# Designing an antibody Fv against an archaeal DUF167 protein

This site on an archaeal DUF167 domain-containing protein poses a mixed chemical problem. Its strands and helix offer hydrophobic side chains, while its loops carry acidic ones. A binder must cover the nonpolar surface without leaving buried polar groups unpaired.

Target: MILRYQVEVEFHKDYVRVEGDKIFVGLKSRPERGEANMELIKKLAKYFGVSSSQVKIVSGWKSRTKIVEIGSEEEKV

Starting antibody: VH: EVQLVESGGGLVQPGGSLRLSCAASGFTFSRAWMNWVRQAPGKGLEWVGQIKTEYNGYTTHYAESVKGRFTISRDDSKNSLYLQMNSLKTEDTAVYYCARDLLGPRNIIAYWGQGTTVTVSS VL: DIVMTQTPLSLSVTPGQPASISCKSSQSLLLLFGGNLLNWVLQKPGQSPQRLIYEASNRYSGVPDRFSGSGSGTDFTLKISRVEAEDVGVYYCMQGKLPVTFGQGTKLEIK

Co-folded model of the target and the binder:
Amino acid sequence: MILRYQVEVEFHKDYVRVEGDKIFVGLKSRPERGEANMELIKKLAKYFGVSSSQVKIVSGWKSRTKIVEIGSEEEKV
Amino acid sequence: EVQLVESGGGLVQPGGSLRLSCAASGFTFSRAWMNWVRQAPGKGLEWVGQIKTEYNGYTTHYAESVKGRFTISRDDSKNSLYLQMNSLKTEDTAVYYCARDLLGPRNIIAYWGQGTTVTVSS
Amino acid sequence: DIVMTQTPLSLSVTPGQPASISCKSSQSLLLLFGGNLLNWVLQKPGQSPQRLIYEASNRYSGVPDRFSGSGSGTDFTLKISRVEAEDVGVYYCMQGKLPVTFGQGTKLEIK
Repeated sequence: MILRYQVEVEFHKDYVRVEGDKIFVGLKSRPERGEANMELIKKLAKYFGVSSSQVKIVSGWKSRTKIVEIGSEEEKV
Repeated sequence: EVQLVESGGGLVQPGGSLRLSCAASGFTFSRAWMNWVRQAPGKGLEWVGQIKTEYNGYTTHYAESVKGRFTISRDDSKNSLYLQMNSLKTEDTAVYYCARDLLGPRNIIAYWGQGTTVTVSS
Repeated sequence: DIVMTQTPLSLSVTPGQPASISCKSSQSLLLLFGGNLLNWVLQKPGQSPQRLIYEASNRYSGVPDRFSGSGSGTDFTLKISRVEAEDVGVYYCMQGKLPVTFGQGTKLEIK
């Protein structure tokens, strides 16, 4: 089972807010090192209670606006 | 497999109190958003409330019909969900289900226990 | 609160015949990407509810393909292409905006 979200990233913050299929996230990482995407994946995994492998950035890797897919039942099989 | 087992139901007089418990297994309980849902005899399903995780500040939400009277809590070290019911009314008579969300924020209630019966009667 | 209205409330079907259940919400359940916060559950006689459909049209693993969900916004339909005896029970639609609310239920019986 896979759910899609539009994610809007704000840097130098620390939060997650979800409104329907939109996620607003504050990340502590700096954008220039690519570490922001890893922080995003880990933060969403914790928020949704899934493993990092169940969170995938499917577009917008270099953008503040990303599309993310979050799976649930892959870990139960 | 996901398993949810409710207990603590019984007969109580109006104005009384009961505490329901739900024992969870087969998943990482501390990561799951949890709900209580009830069903009065011969009636449909009614959502009672939800509690989120520690990461989410253990935030709770309640149906208006139970606000101020019912309190949802959890103990992640014991894989347990609780419903404290105070000031019980006859309309609170129902089977109470412990239920787990599939993926938090969309509130997709996907896993259900077998229920415990609460009867509020004079 | 979002009011969920199911029709019919009761349905009697000859085995092998189709069944259709309507669910209407008082507010749109439509999401940005065209998903809908609408789910279906079945409660078989003497049992607790069990999941059928998430996000209007997606079957859970293990749900027979004779079950299909459709609709968007405020109008949703659950269809059973060929009713079987094991399909007897009460079907509820459920919406995912807090507070979570259910339709009244549709009791499916075999005649």

Residues are numbered sequentially along each chain, not by an antibody convention. All structures and binding outcomes here come from computation, and none has been measured. Each step alters the parent sequence, meaning the best design so far.

1. Heavy-chain G57D/I108L with light-chain N58K leaves predicted affinity about the same. Heavy-chain I108 grazes target L3, whereas its leucine replacement rests against target M1, apparently an even trade of nonpolar contacts. The other changed positions make no steady target contact, and heavy-chain Y55 loses target Y47. The parent sequence stays.

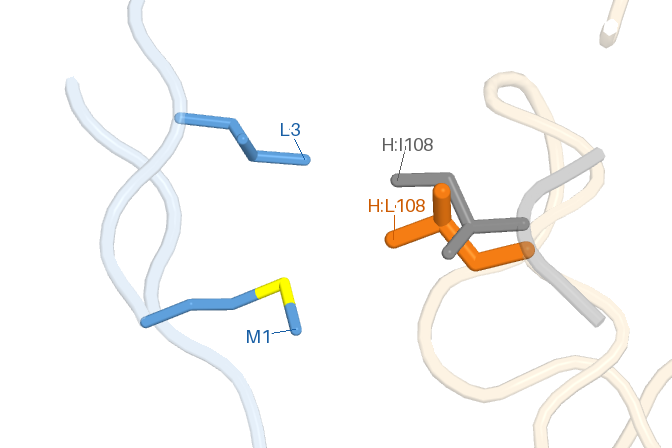
Heavy-chain I108L, with the old side chain in gray, the new one in orange, and target M1 and L3 in blue. Here and below, any dashes link polar atoms that lie close in one sampled model; only those that persist from model to model count as bonds in the text.

2. Heavy-chain R31T/R106Y is predicted to bind far more weakly and is discarded. In the parent sequence, heavy-chain R31 lies against target G49. Heavy-chain R106 covers target L3 and Y5 while hydrogen-bonding to Y5 and the R4 backbone, a role suited to arginine's long stem and polar tip. The variant cannot be placed reliably, so blaming those contacts is only an inference.

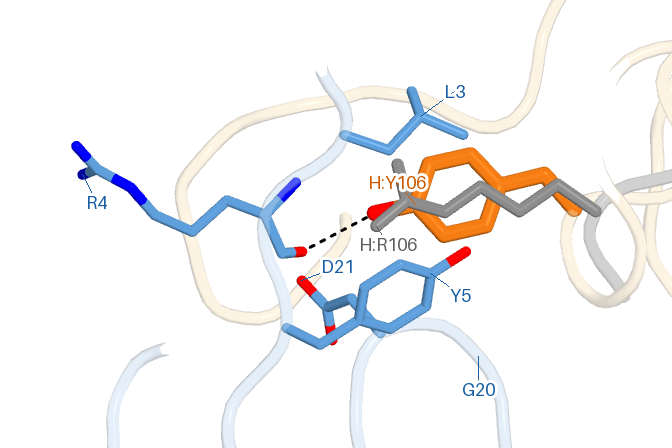
Heavy-chain R106Y beside target L3, R4, Y5, G20 and D21.

3. With heavy-chain W33I/P105L/R106Y, predicted affinity falls sharply, and the parent sequence stays. Originally, heavy-chain W33 meets target Y47, and heavy-chain P105 meets target V18, Y47 and F48. Again no reliable binding geometry emerges. The recurrence of R106Y casts suspicion on it, although the other changes may also contribute.

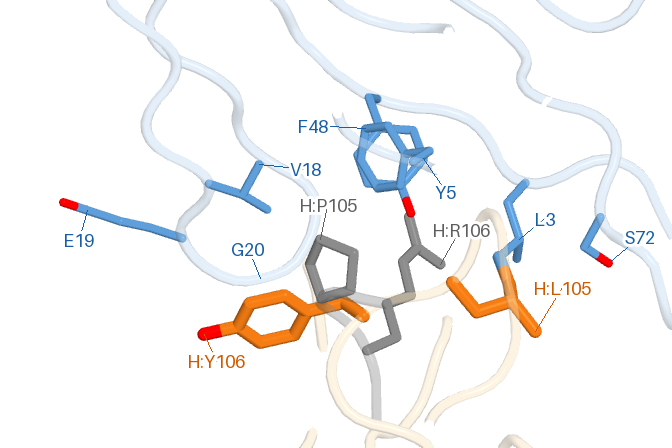
Heavy-chain P105L/R106Y near target L3, Y5, V18 and F48.

4. Heavy-chain L103F with light-chain E55D is computed to be roughly neutral and is not kept. In CDR-H3, the third heavy-chain binding loop, L103 touches target L3, F48, I70 and S72. Phenylalanine retains L3 and S72 but exchanges the others for M1 and G71, so the surface seems to accommodate a ring without rewarding it. The shorter light-chain D55 no longer reaches target L3.

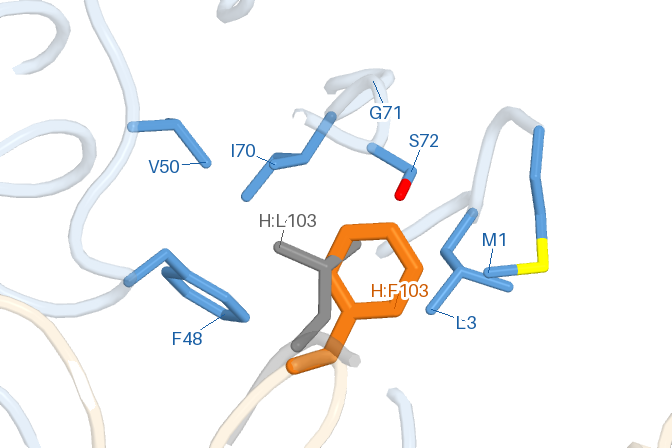
Heavy-chain L103F among target M1, L3, F48, I70, G71 and S72.

5. Predicted binding is weaker with heavy-chain R100K/L103Y and light-chain Y54G, which are dropped. Heavy-chain K100 gains a salt bridge to target E74, but heavy-chain Y103 misses target F48 and I70. Target M1 loses both light-chain Y54 and heavy-chain L102. The lost hydrophobic packing plausibly outweighs the new charge pair.

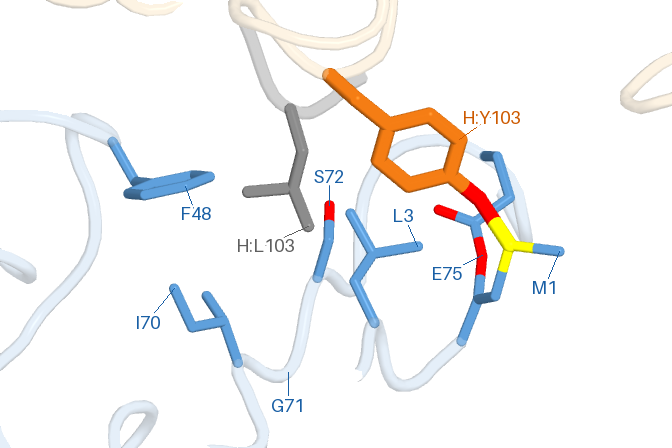
Heavy-chain L103Y with target M1, L3, F48, I70 and S72.

6. Heavy-chain T53S/N56L/I108L leaves predicted binding essentially unchanged. Heavy-chain residue 56 meets target Y47 as either asparagine or leucine, while residue 53 has no steady target partner. Heavy-chain L108 again reaches target M1 without evident benefit, and the parent sequence stands.

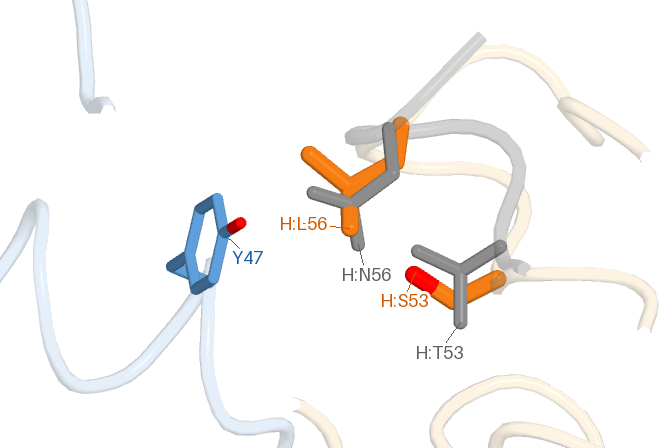
Heavy-chain T53S/N56L with target Y47.

7. Heavy-chain N56V/L103I/I109F is predicted to bind more tightly and becomes the parent sequence. Heavy-chain V56 keeps target Y47, heavy-chain I103 keeps target L3, F48 and S72, and heavy-chain F109 makes no steady target contact. The new interactions lie elsewhere: heavy-chain W33 hydrogen-bonds to the target Y47 backbone, heavy-chain N107 meets target M1, and light-chain R51 forms a salt bridge with target E74. Heavy-chain P105 loses its contacts. This suggests a resettled interface, for which no single change can be credited.

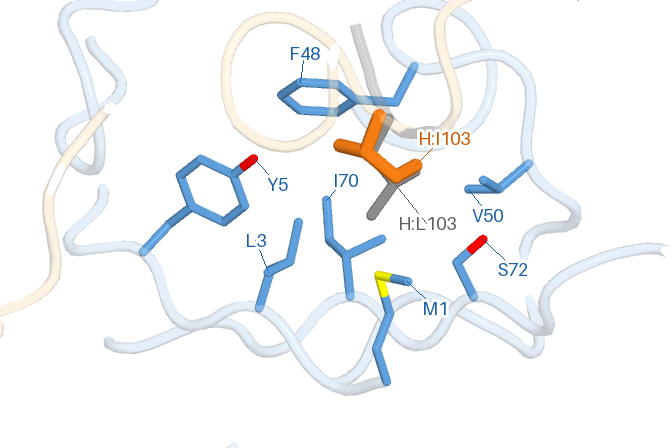
Heavy-chain L103I among target L3, F48, I70 and S72.

8. Heavy-chain I103M/N107W with light-chain Y60S is computed to be strongly unfavorable and is discarded. Heavy-chain M103 retains only target F48, and light-chain S60 gives up target M1 and E74. Heavy-chain W107 extends from target M1 to E75, K76 and V77. The antibody shifts, perhaps to accommodate this bulky ring, and loses the hydrogen bond and salt bridge just gained.

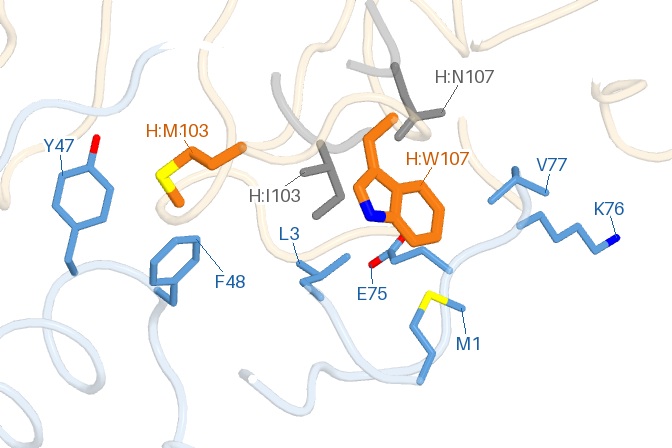
Heavy-chain I103M/N107W, with the old binder overlaid on the new pose, near target M1, F48 and E75 to V77.

9. With heavy-chain L102W/N107I, predicted affinity rises, and both changes are carried forward. Heavy-chain L102 touches target M1 and E74. Tryptophan keeps these, adds S72 and E73, and hydrogen-bonds to S72, as suits a broad ring bearing an NH donor. Heavy-chain I107 spreads nonpolar contact from target M1 to L3. Either change could account for the gain, which comes despite heavy-chain I103 leaving target S72.

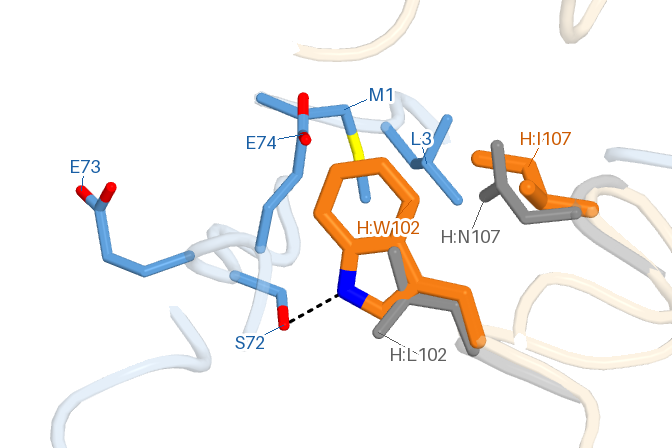
Heavy-chain L102W/N107I with target M1, L3, S72, E73 and E74.

10. Heavy-chain R100Y/Y111R with light-chain Y54F is predicted to bind more weakly and is not kept. The parent sequence now holds target E75 through a salt bridge from heavy-chain R100 and a hydrogen bond to its backbone from heavy-chain Y111. Both disappear, as do the hydrogen bonds from heavy-chain W33 and W102. New links from heavy-chain R111 to target E74 and from heavy-chain T28 to target E75 apparently cannot compensate. Light-chain F54 still covers target M1.

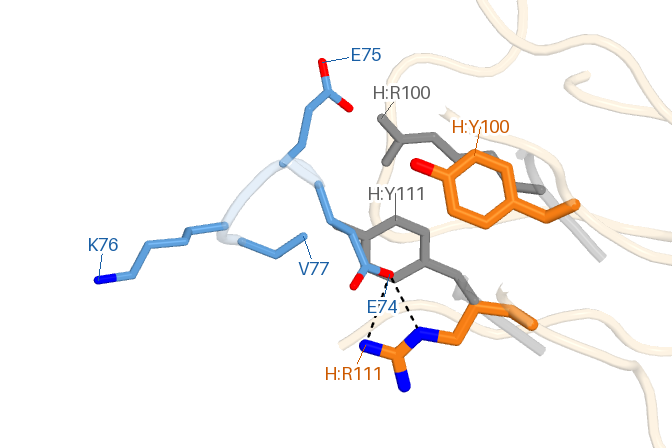
Heavy-chain R100Y/Y111R beside target E74, E75, K76 and V77.

11. Predicted affinity falls steeply with heavy-chain W102L/I103F and light-chain L31G, so the parent sequence stays. Heavy-chain L102 touches only target E75, forfeiting tryptophan's packing and hydrogen bond. Light-chain L31 covers target G20 and D21, whereas glycine scarcely reaches D21. Heavy-chain F103 touches more of the hydrophobic patch than isoleucine does, showing that wider contact at one position need not improve the whole.

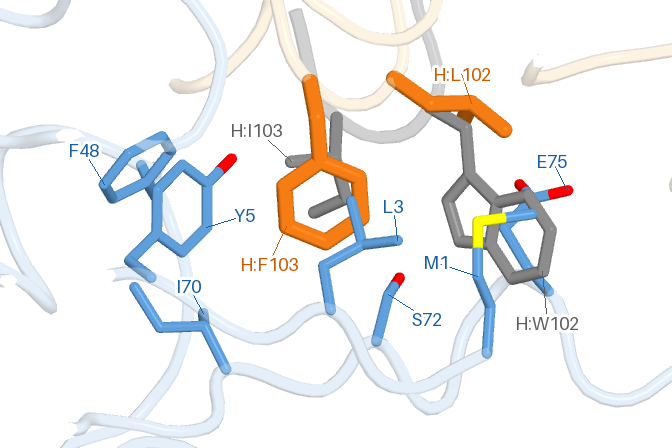
Heavy-chain W102L/I103F among target M1, L3, F48, I70, S72 and E75.

12. Heavy-chain G57D with light-chain G35S/L98M is computed to be favorable and gives the new parent sequence. None of these positions steadily touches the target before or after, so the contacts do not explain the gain. G57D also appears in the neutral first step, and its own contribution is unresolved.

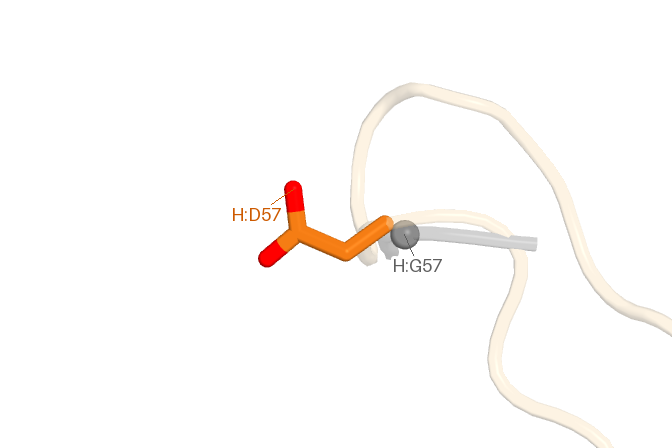
Heavy-chain G57D, with no target residue close enough to draw.

13. For heavy-chain Y55A/R100Y, predicted binding is far weaker, and the pair is dropped. Heavy-chain A55 still meets target K46, though it offers less surface than tyrosine. Uncharged heavy-chain Y100 cannot maintain the salt bridge to target E75. Heavy-chain V2 also releases target E75 and K76, suggesting a loosened hold on the target's tail, and heavy-chain W33 loses its hydrogen bond.

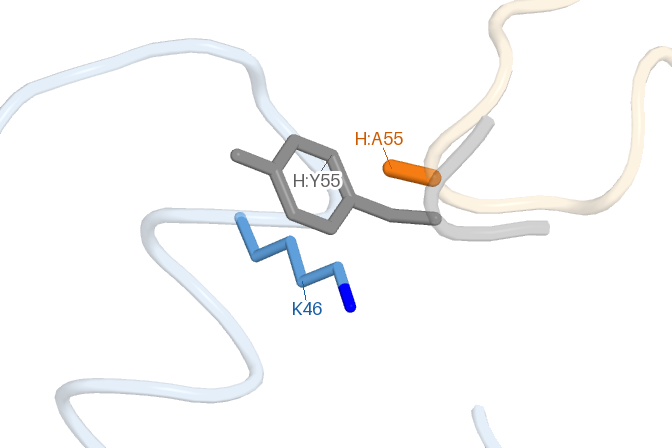
Heavy-chain Y55A beside target K46.

14. Heavy-chain F27K/R31H/Y55D is predicted to bind much more weakly and is discarded. Heavy-chain K27 makes fuller contact with target E75, and heavy-chain H31 keeps target G49. Heavy-chain D55, however, leaves target K46 despite their opposite charges and only grazes target Y47. Packing may matter more than charge here, although the heavy-chain W33 hydrogen bond and R100 salt bridge also vanish.

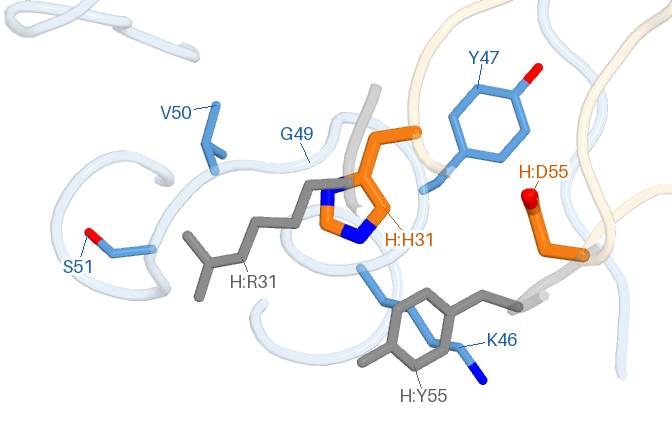
Heavy-chain R31H/Y55D near target K46, Y47 and G49.

15. With heavy-chain W102Y/R106M and light-chain E55W, predicted affinity falls greatly, and the parent sequence stands. Heavy-chain Y102 hydrogen-bonds to target E75 instead of S72, while heavy-chain V2 and R100 lose their hold on the tail. Heavy-chain M106 still covers target L3 and Y5 but cannot donate a hydrogen bond to the R4 backbone. Light-chain W55 adds packing against target M1 and L3, seemingly a poor substitute for the lost polar interactions.

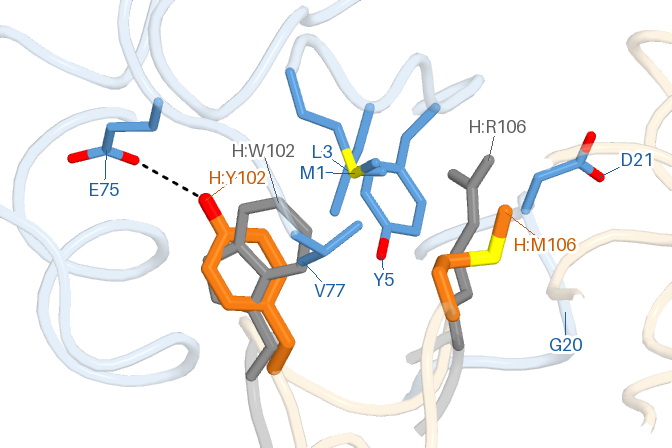
Heavy-chain W102Y/R106M with target M1, L3, Y5, D21, E75 and V77.

The best design comes from step 12 and is predicted to bind far more tightly than the start, with a confidently modelled interface. It carries heavy-chain N56V/G57D/L102W/L103I/N107I/I109F and light-chain G35S/L98M.

Final antibody: VH: EVQLVESGGGLVQPGGSLRLSCAASGFTFSRAWMNWVRQAPGKGLEWVGQIKTEYVDYTTHYAESVKGRFTISRDDSKNSLYLQMNSLKTEDTAVYYCARDWIGPRIIFAYWGQGTTVTVSS VL: DIVMTQTPLSLSVTPGQPASISCKSSQSLLLLFGSNLLNWVLQKPGQSPQRLIYEASNRYSGVPDRFSGSGSGTDFTLKISRVEAEDVGVYYCMQGKMPVTFGQGTKLEIK

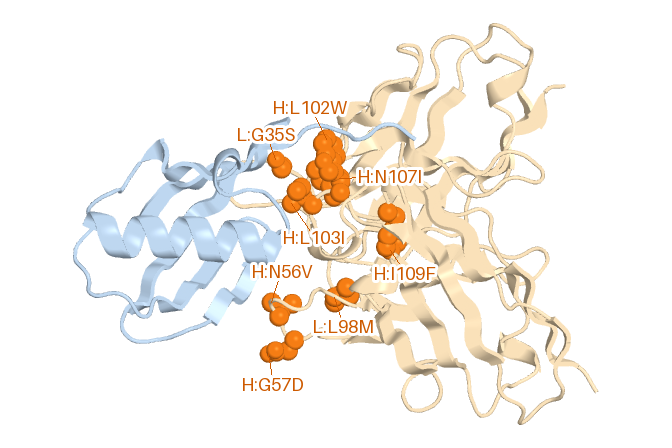
The final complex, with the target in pale blue, the binder in pale orange, and side chains that differ from the start as orange spheres.

Because every step combines changes, individual preferences remain inferences. Over target M1, L3 and F48, the predictions favor branched aliphatic side chains, as in heavy-chain I103 and I107. They also favor residues that both pack and hydrogen-bond: heavy-chain W102 at target S72, heavy-chain R106 along target L3 to Y5, and heavy-chain W33 at target Y47. The acidic tail is best met by positive charges at heavy-chain R100 and light-chain R51, supported by heavy-chain Y111. Favored designs keep the ring of heavy-chain Y55 against target K46 and the hydrophobic light-chain L31, L32 and F33 around target D21.

The predictions disfavor replacing heavy-chain R100, W102 or R106, putting a bulky ring at heavy-chain position 107, and trimming packed side chains to glycine or alanine. They favor adding nonpolar contact where the surrounding hydrogen bonds and salt bridges survive.